Reading the interface of a minibinder against a Caldithrix protein

The surface that the binder covered ran across several beta strands and their neighbouring loops in a T9SS type A sorting domain-containing protein from Caldithrix sp. The strands offered a mix of charged, polar and nonpolar side chains, while the loops were rich in valine and other nonpolar residues. The binder, 74 residues long, laid two helices against this surface. All structures and outcomes here were computed from models of the interface, and none was measured.

Target sequence: MQNSDGLEMVYVDKVDSDQSIFEAEKLQVNISGNLPSPAYTFERFAVKLKGKAIEIIPLAKFDATKMVVQVLVPFQEVCSVENLKPGTYNILVRGRGDTVVKAESIQVKK

Starting binder: GPLPPFLLFALYYRRRLKGMLKNAKKKLKEMKENPGKLINPEEEIKAVEQAIRIIEKELKKVQERLRKKREKQQ

Folding the sequences together gives this model.
């Protein structure tokens, strides 16, 4: 599935984050996985906050000038989420192939 | 949290990168030894070589992060 600006979803393998942060801090979410081929470059995360669910979608750009070969390449990137109100949040990372990888819940403290 | 913040994630990633590198190098060797089975041998080999370079770059980055962590503990 392509998202805005022609970016494509990538394969998600592992998600890890801090167990707790204070309200003024940025939540750092470590995400690793694979791009479909060397013709892809990680571009950005799309982040949507739905109540206490933080939905993260890693997105990559395809370079149509390159040969497509079935060889996965790894990525590891950090998603920063700011301005979270106090409470308990769930982290959901959506990946290519209609997959969802969940991290443990996090606490945002005053 | 229940997970170590940086160390365990980095060790897992390094292990995965080493496996991916081994597999990609094996694939490259097989392609070079029997290119007649490939549709576009030169371009296909180049793309696998690019993948290997990407994996090697990622491996160097995570190994450097792990080395710096050990130096600070000493």
């Amino acid at each position: 599935m392509q998202n805005s600006d022609g970016l494509e979803m990538v394969y998600v393998d592992k998600v890890d984050s801090d167990q707790s942060i204070f309200e003024a801090e940025k939540l750092q979410v470590n995400i690793s996985g694979n791009l479909p081929s060397p013709a892809y470059t990680f571009e950005r995360f799309a982040v949507k906050l739905k109540g206490k669910a933080i939905e993260i979608i890693p997105l990559a750009k395809f370079d149509a000038t390159k040969m497509v070969v079935q060889v996965l390449v790894p990525f590891q990137e950090v998603c920063s989420v700011e301005n979270l109100k106090p409470g308990t949040y769930n982290i959901l990372v959506r990946g290519r192939g209609d997959t969802v990888v969940k991290a443990e819940s996090i606490q945002v403290k005053k | 949290g229940p997970l170590p913040p940086f160390l365990l994630f980095a060790l897992y990633y390094r292990r995965r990168l080493k496996g991916m590198l081994k597999n990609a190098k094996k694939k490259l060797k097989e392609m070079k030894e029997n290119p007649g089975k490939l549709i576009n041998p030169e371009e296909e080999i180049k793309a696998v070589e690019q993948a290997i370079r990407i994996i090697e770059k990622e491996l160097k980055k995570v190994q450097e992060r792990l080395r710096k962590k050990r130096e600070k503990q000493q």

Each design was made by mutating the running best, at first the starting binder, and was compared with it.

The first design carried E44V, in the binder's second helix, where Glu44 only grazed the target's Val69. With E44V in place, predicted binding fell steeply, and the mutation was dropped. The variant could not be placed reliably on the target. So slight an original contact did not explain so large a loss.

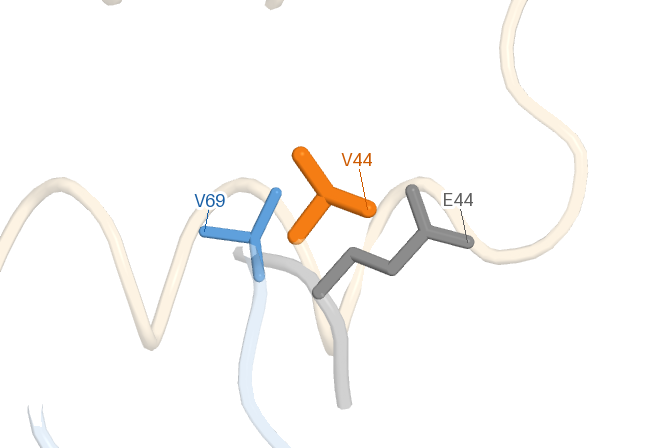
E44V beside the target's Val69, with the old side chain in gray, the new one in orange and target residues in blue. In every panel, a dashed line is a polar contact in that particular model; the text goes by what most predictions agree on, which may be fewer bonds.

Next came F9P/A47Y. Phe9, in the first helix, lay across the target's Lys14, Asp16, Asn30, Ile31, Ser32 and Gln76, while Ala47, in the second, rested on its Val69. The variant's modelled grip was far looser than before, and no dependable complex emerged. Proline removes the ring and disrupts helical hydrogen bonding, and tyrosine is far bulkier than alanine, so either could have been responsible.

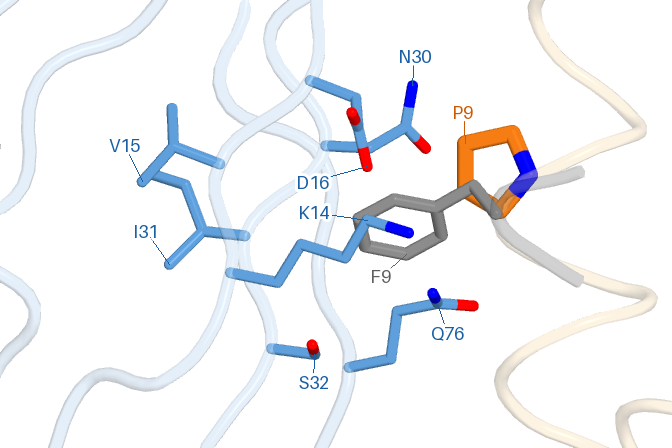
F9P among the target's Lys14, Asp16, Asn30, Ile31, Ser32 and Gln76.

Y13S/R16E altered the first helix. Tyr13 covered the target's Ser32, Pro74, Phe75 and Gln76. Arg16 made a salt bridge to its Asp13 and hydrogen bonds to Asn34 and the Gly33 backbone. The binder bearing Y13S/R16E was predicted to underperform the running best by a wide margin, and its position was uncertain. Losing an aromatic surface and facing an aspartate with another acid were both plausible causes.

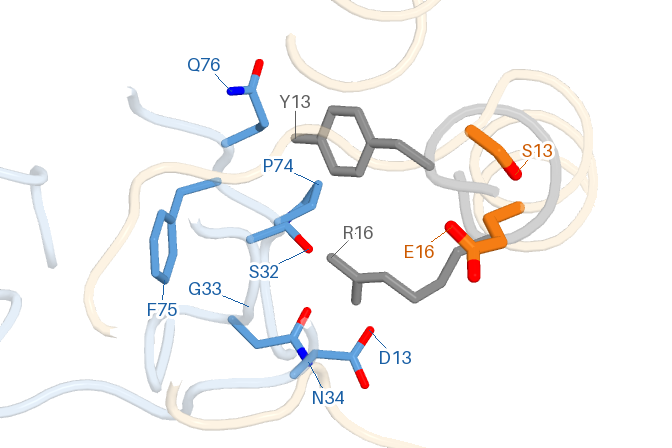
R16E and Y13S laid onto the earlier design's pose, near the target's Asp13, Asn34, Pro74 and Gln76.

In L3K/A47S, Leu3 came from a loop with no lasting target contact, and Ala47 sat against the target's Val69. Engineered into the running best, the pair tightened predicted binding, and both mutations were carried forward. Ser47 hydrogen-bonded to the backbone of the target's Met67 and Val69 and touched Val68, whereas Lys3 only brushed its Asp18. The binder's Tyr13 gained a bond to the target's Phe75 backbone, though Met20, Lys27 and Asn40 of the binder lost contacts. A small hydroxyl reaching the loop's backbone was the likelier source of the gain, but it was not tested alone.

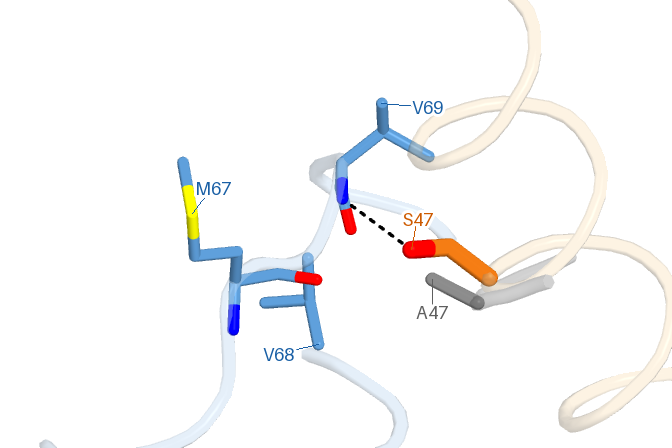
A47S beside the target's Met67, Val68 and Val69.

F9N/E43D replaced Phe9, on the target's strands, and Glu43, which leaned from the second helix onto the target's Met67. With these mutations in place, computed binding fell, and neither was kept. Asn9 hydrogen-bonded to the target's Asp16, Asn30 and Gln76 but no longer covered Lys14, Ile31 or Ser32, while Asp43 still met Met67. The new polar bonds apparently did not repay the loss of a broad ring.

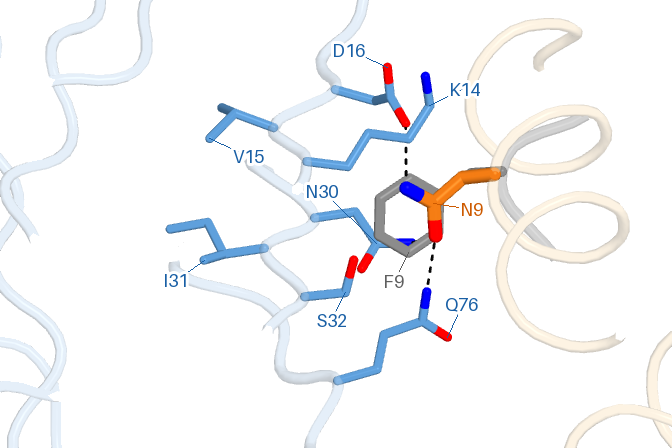
F9N among the target's Lys14, Asp16, Asn30, Ile31, Ser32 and Gln76.

P5S/F6Q/F9L reworked the start of the first helix, where Pro5 touched the target's Asp18, Phe6 its Asn30 and Val78, and Phe9 the strand patch. The variant's predicted grip was much looser than before. Ser5 hydrogen-bonded to the target's Asp16, but Gln6 only skimmed Asp16 and Asp18, and Leu9 reached just Lys14. The binder's Tyr13 also left the target's Ser32. Removing both rings probably uncovered too much surface.

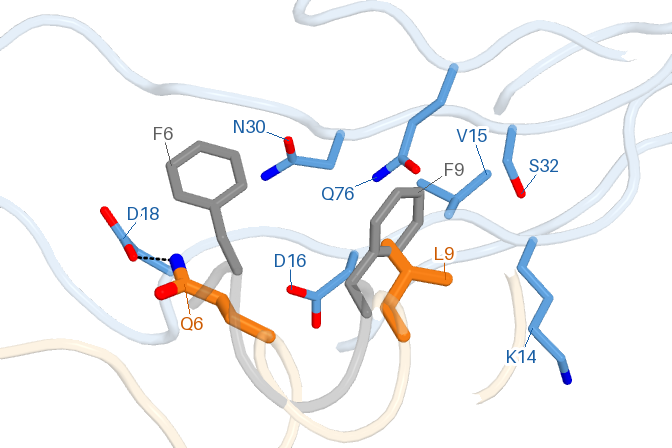
F9L and F6Q near the target's Lys14, Asp16, Asp18 and Asn30.

K3P/F9K changed Lys3, in glancing contact with the target's Asp18, together with Phe9 on the strand patch. This binder greatly underperformed the running best in the prediction and had no well-defined placement. A flexible, charged lysine beside the target's Lys14 seemed a poor substitute for a flat ring, although the proline may have contributed.

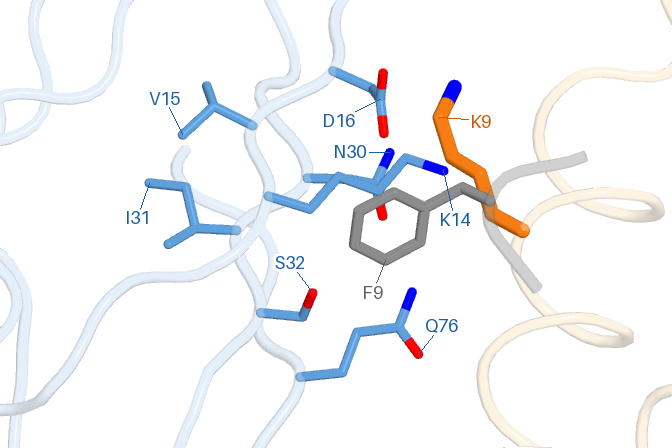
F9K among the target's Lys14, Asp16, Asn30, Ser32 and Gln76.

Y13T/R16E removed Tyr13, which now bonded to the backbone of the target's Phe75 and Gln76, and Arg16, the partner of its Asp13. Introduced into the running best, the pair sharply loosened modelled binding, leaving no trustworthy structure of the complex. Threonine, like serine, was probably too short to replace tyrosine, but the accompanying charge reversal again prevented separating the effects.

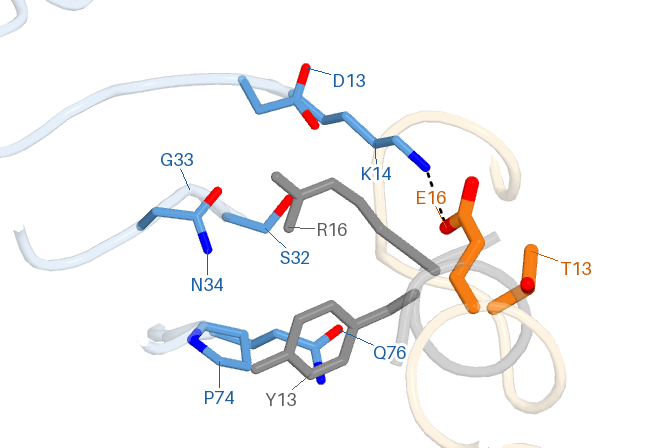
Y13T and R16E near the target's Asp13, Asn34, Pro74 and Gln76.

F6M/Y12F/S47N spanned both helices. Phe6 touched the target's Asn30 and Val78, Tyr12 hydrogen-bonded to its Asp13 and lay against Lys14, and Ser47 bonded to its loop backbone. With all three mutations in place, predicted binding dropped a long way, and the model could not settle on an arrangement. Phe12 lacked the bonding hydroxyl and Asn47 needed more room than serine, but no single cause could be identified.

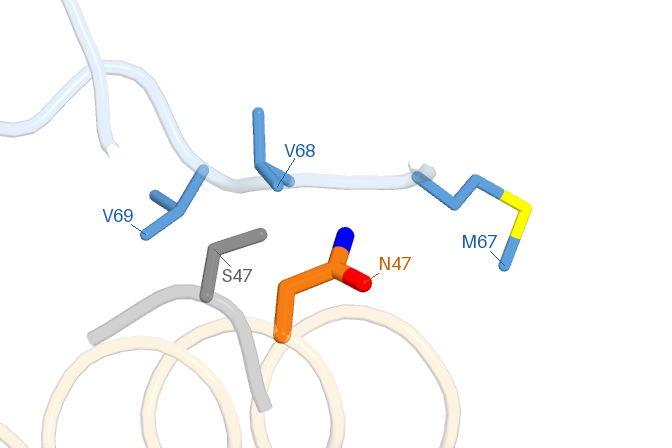
S47N beside the target's Met67, Val68 and Val69.

F6G/R16I/I55V replaced Phe6, against the target's Asn30 and Val78, Arg16, paired with its Asp13, and Ile55, which lay on its Pro74 from the second helix. The variant's computed grip was far looser than before. Ile16 hardly reached the target's Asp13, Gly6 made a backbone hydrogen bond to Asp16, and Val55 stayed on Pro74. New contacts near the binder's N-terminus, including a salt bridge from Lys3 to the target's Asp18, evidently did not offset the changes, of which the lost ring and charge looked the costliest.

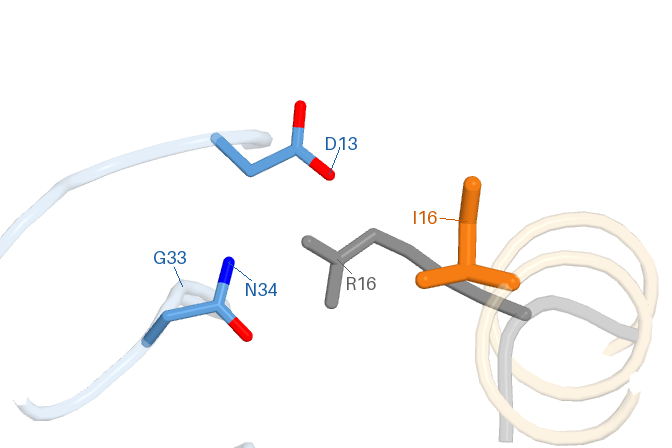
R16I beside the target's Asp13, Gly33 and Asn34.

R16K exchanged only Arg16, which held the target's Asp13 by a salt bridge and Asn34 by a hydrogen bond. The binder bearing R16K was predicted to outperform the running best by a wide margin, and it took over that role. Lys16 kept both interactions and added hydrogen bonds to the target's Ser32 and Gly33 backbone, while the binder's Tyr12 lost some contact with Asp13. With the charge unchanged, lysine's compact amino group probably fitted this polar cluster better than arginine's broad guanidinium.

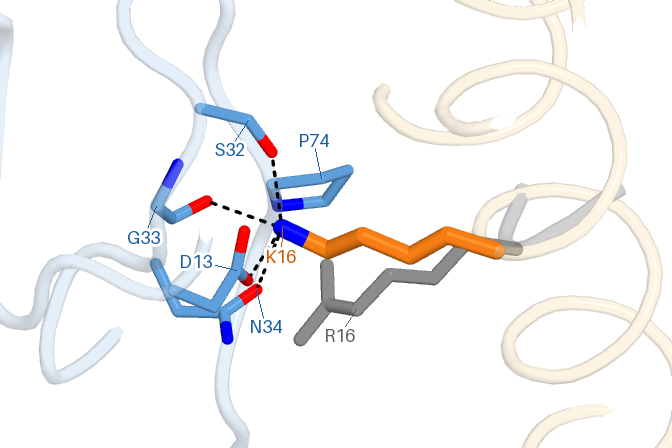
R16K among the target's Asp13, Ser32, Gly33, Asn34 and Pro74.

K3L/P5H/E43K followed. Lys3 now had no regular partner, Pro5 grazed the target's Asp16 and Ser17, and Glu43 touched its Met67. Engineered into the running best, these mutations tightened predicted binding, and all were kept. His5 lay against the target's Asp16 and hydrogen-bonded to it, while Lys43 extended along its Met67, Val68 and Val69. The restored Leu3 stayed clear of the interface, and the binder's Ala51 lost the target's Val71. Histidine's hydrogen bond and lysine's long hydrocarbon stem could each have helped.

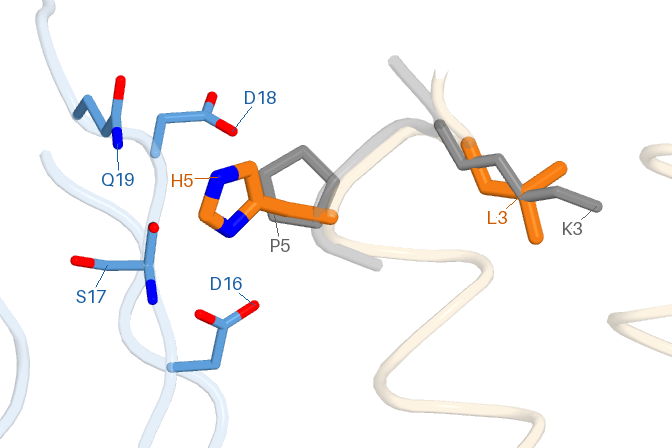
P5H and K3L near the target's Asp16, Ser17, Asp18 and Gln19.

L17F/S47Q/Q50R changed Leu17, which rested on the target's Pro74 from the first helix, Ser47, beside its Val68 and Val69, and Gln50, which met its Pro38 from the second helix. With this set in place, modelled binding fell heavily, and the binder's location became unclear. Every replacement was larger than the original, so crowding was a reasonable guess.

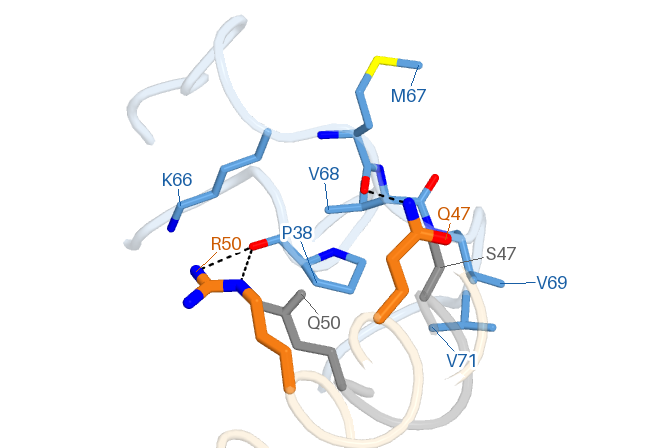
S47Q and Q50R near the target's Pro38, Met67, Val68 and Val69.

F9N/Y13T/K16E altered one face of the first helix: Phe9 on the strand patch, Tyr13 over the target's Pro74, Phe75 and Gln76, and Lys16 at its Asp13. The variant's expected grip was much looser than before, with no credible bound arrangement. Shedding both rings while reversing the charge presumably left this helix little to hold.

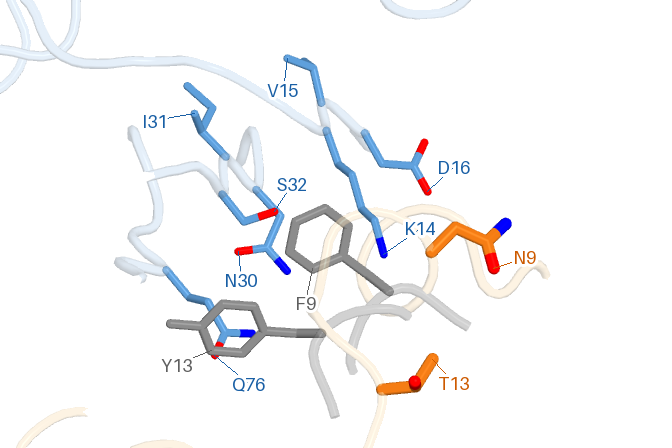
F9N and Y13T near the target's Lys14, Asp16, Asn30, Ser32 and Gln76.

F9Y/V48L added a hydroxyl to Phe9, whose patch now included the target's Val15, and enlarged Val48, a second-helix residue just within reach of its Val71. This binder was predicted to underperform the running best severely and could not be positioned with any certainty. The ring's site may have had no room for a hydroxyl, or Leu48 may have disturbed the binder's own packing.

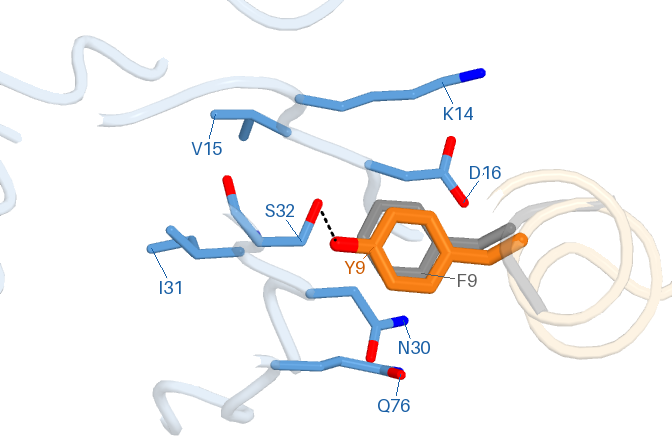
F9Y among the target's Lys14, Val15, Asp16, Asn30, Ile31, Ser32 and Gln76.

S47Y/Q50N changed Ser47, bonded to the backbone of the target's Val69, and Gln50, against its Pro38. Built into the running best, the pair greatly loosened computed binding. Tyr47 covered the target's Met67, Val68 and Val69 and bonded to the Met67 backbone, but Asn50 scarcely reached Pro38. The binder's Lys43 lost both valines and its Ile54 lost Pro38, although Met20 and Ala51 gained contacts. The large ring may have made its contacts at its neighbours' expense.

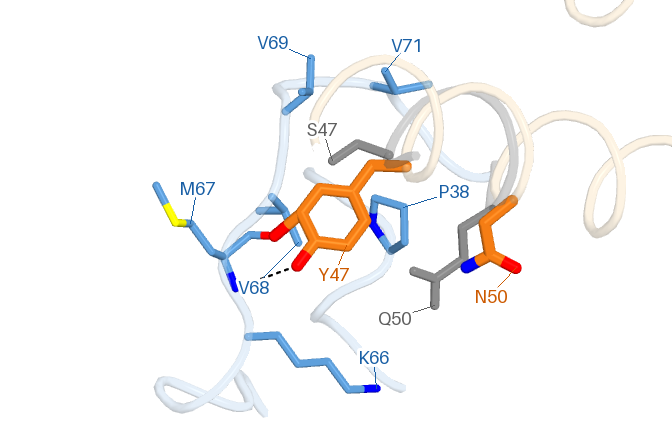
S47Y and Q50N near the target's Pro38, Met67, Val68 and Val69.

M20Y/I55Y replaced Met20, which lay on the target's Val73 and Pro74 from the first helix, and Ile55, also on Pro74. With both tyrosines in place, predicted binding fell, and they were set aside. Each still touched the target's Pro74, with Tyr20 hydrogen-bonding to Asn34 and Tyr55 to the Leu72 backbone. Despite other small gains, the binder's Lys43 lost its whole hold on the target's loop, suggesting that the added bulk shifted the binder.

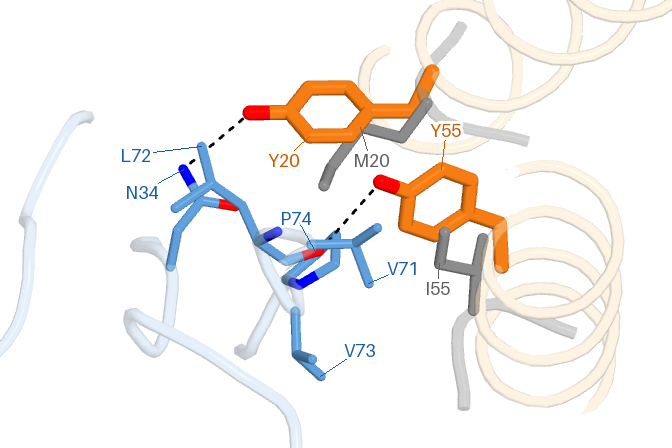
M20Y and I55Y around the target's Asn34, Leu72, Val73 and Pro74.

S47V/E58D changed Ser47, at the target's Val68 and Val69, and Glu58, which skirted its Pro74, Phe75 and Gln76 from the second helix. The variant's modelled grip was about as tight as before, so the running best stood. Val47 gave up the backbone hydrogen bond but contacted the target's Pro38 and Val69, while Asp58 remained peripheral. The binder's His5 gained the target's Asp18, whereas Lys43 lost the valines. Nonpolar contact from a compact side chain could apparently stand in for serine's bond.

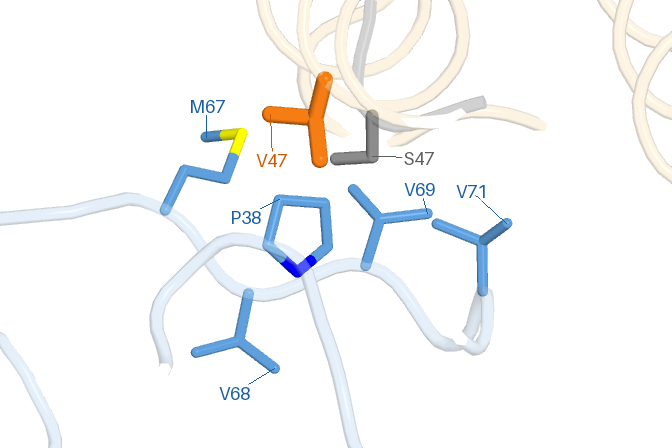
S47V among the target's Pro38, Met67, Val68, Val69 and Val71.

The overall best design carried P5H/R16K/E43K/A47S. It was predicted to bind far better than the starting binder, and its interface was modelled with confidence.

Final binder: GPLPHFLLFALYYRRKLKGMLKNAKKKLKEMKENPGKLINPEKEIKSVEQAIRIIEKELKKVQERLRKKREKQQ

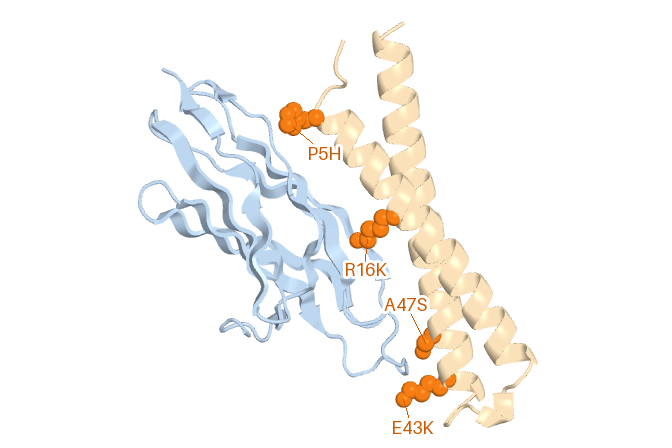
The whole final complex, with the target in pale blue, the binder in pale orange and the side chains that differ from the start as orange spheres.

On the first helix, the predictions favored Phe9 spread across the target's strands, Tyr13 along its Pro74 to Gln76 stretch, and a positive charge at binder position 16 facing its Asp13. Lysine there was the clearest gain, since it was tested alone. Every design that replaced Phe6, Phe9 or Tyr13, or removed that charge, fared worse, though always with other mutations present. His5 and Tyr12 supplied hydrogen bonds to the target's Asp16 and Asp13.

Against the target's Met67 to Val69 loop, the predictions favored a small residue at binder position 47, serine or perhaps valine, with lysine at 43 and glutamate retained at 44. The binder's aliphatic Leu17, Met20, Ile54 and Ile55 covered the target's Val73 and Pro74 between them. The changes to avoid, on this computed evidence, were an acid opposite the target's Asp13, loss of the first helix's aromatic rings, valine at binder position 44, and extra bulk at position 47 or around the target's Pro74, even where that bulk brought new hydrogen bonds.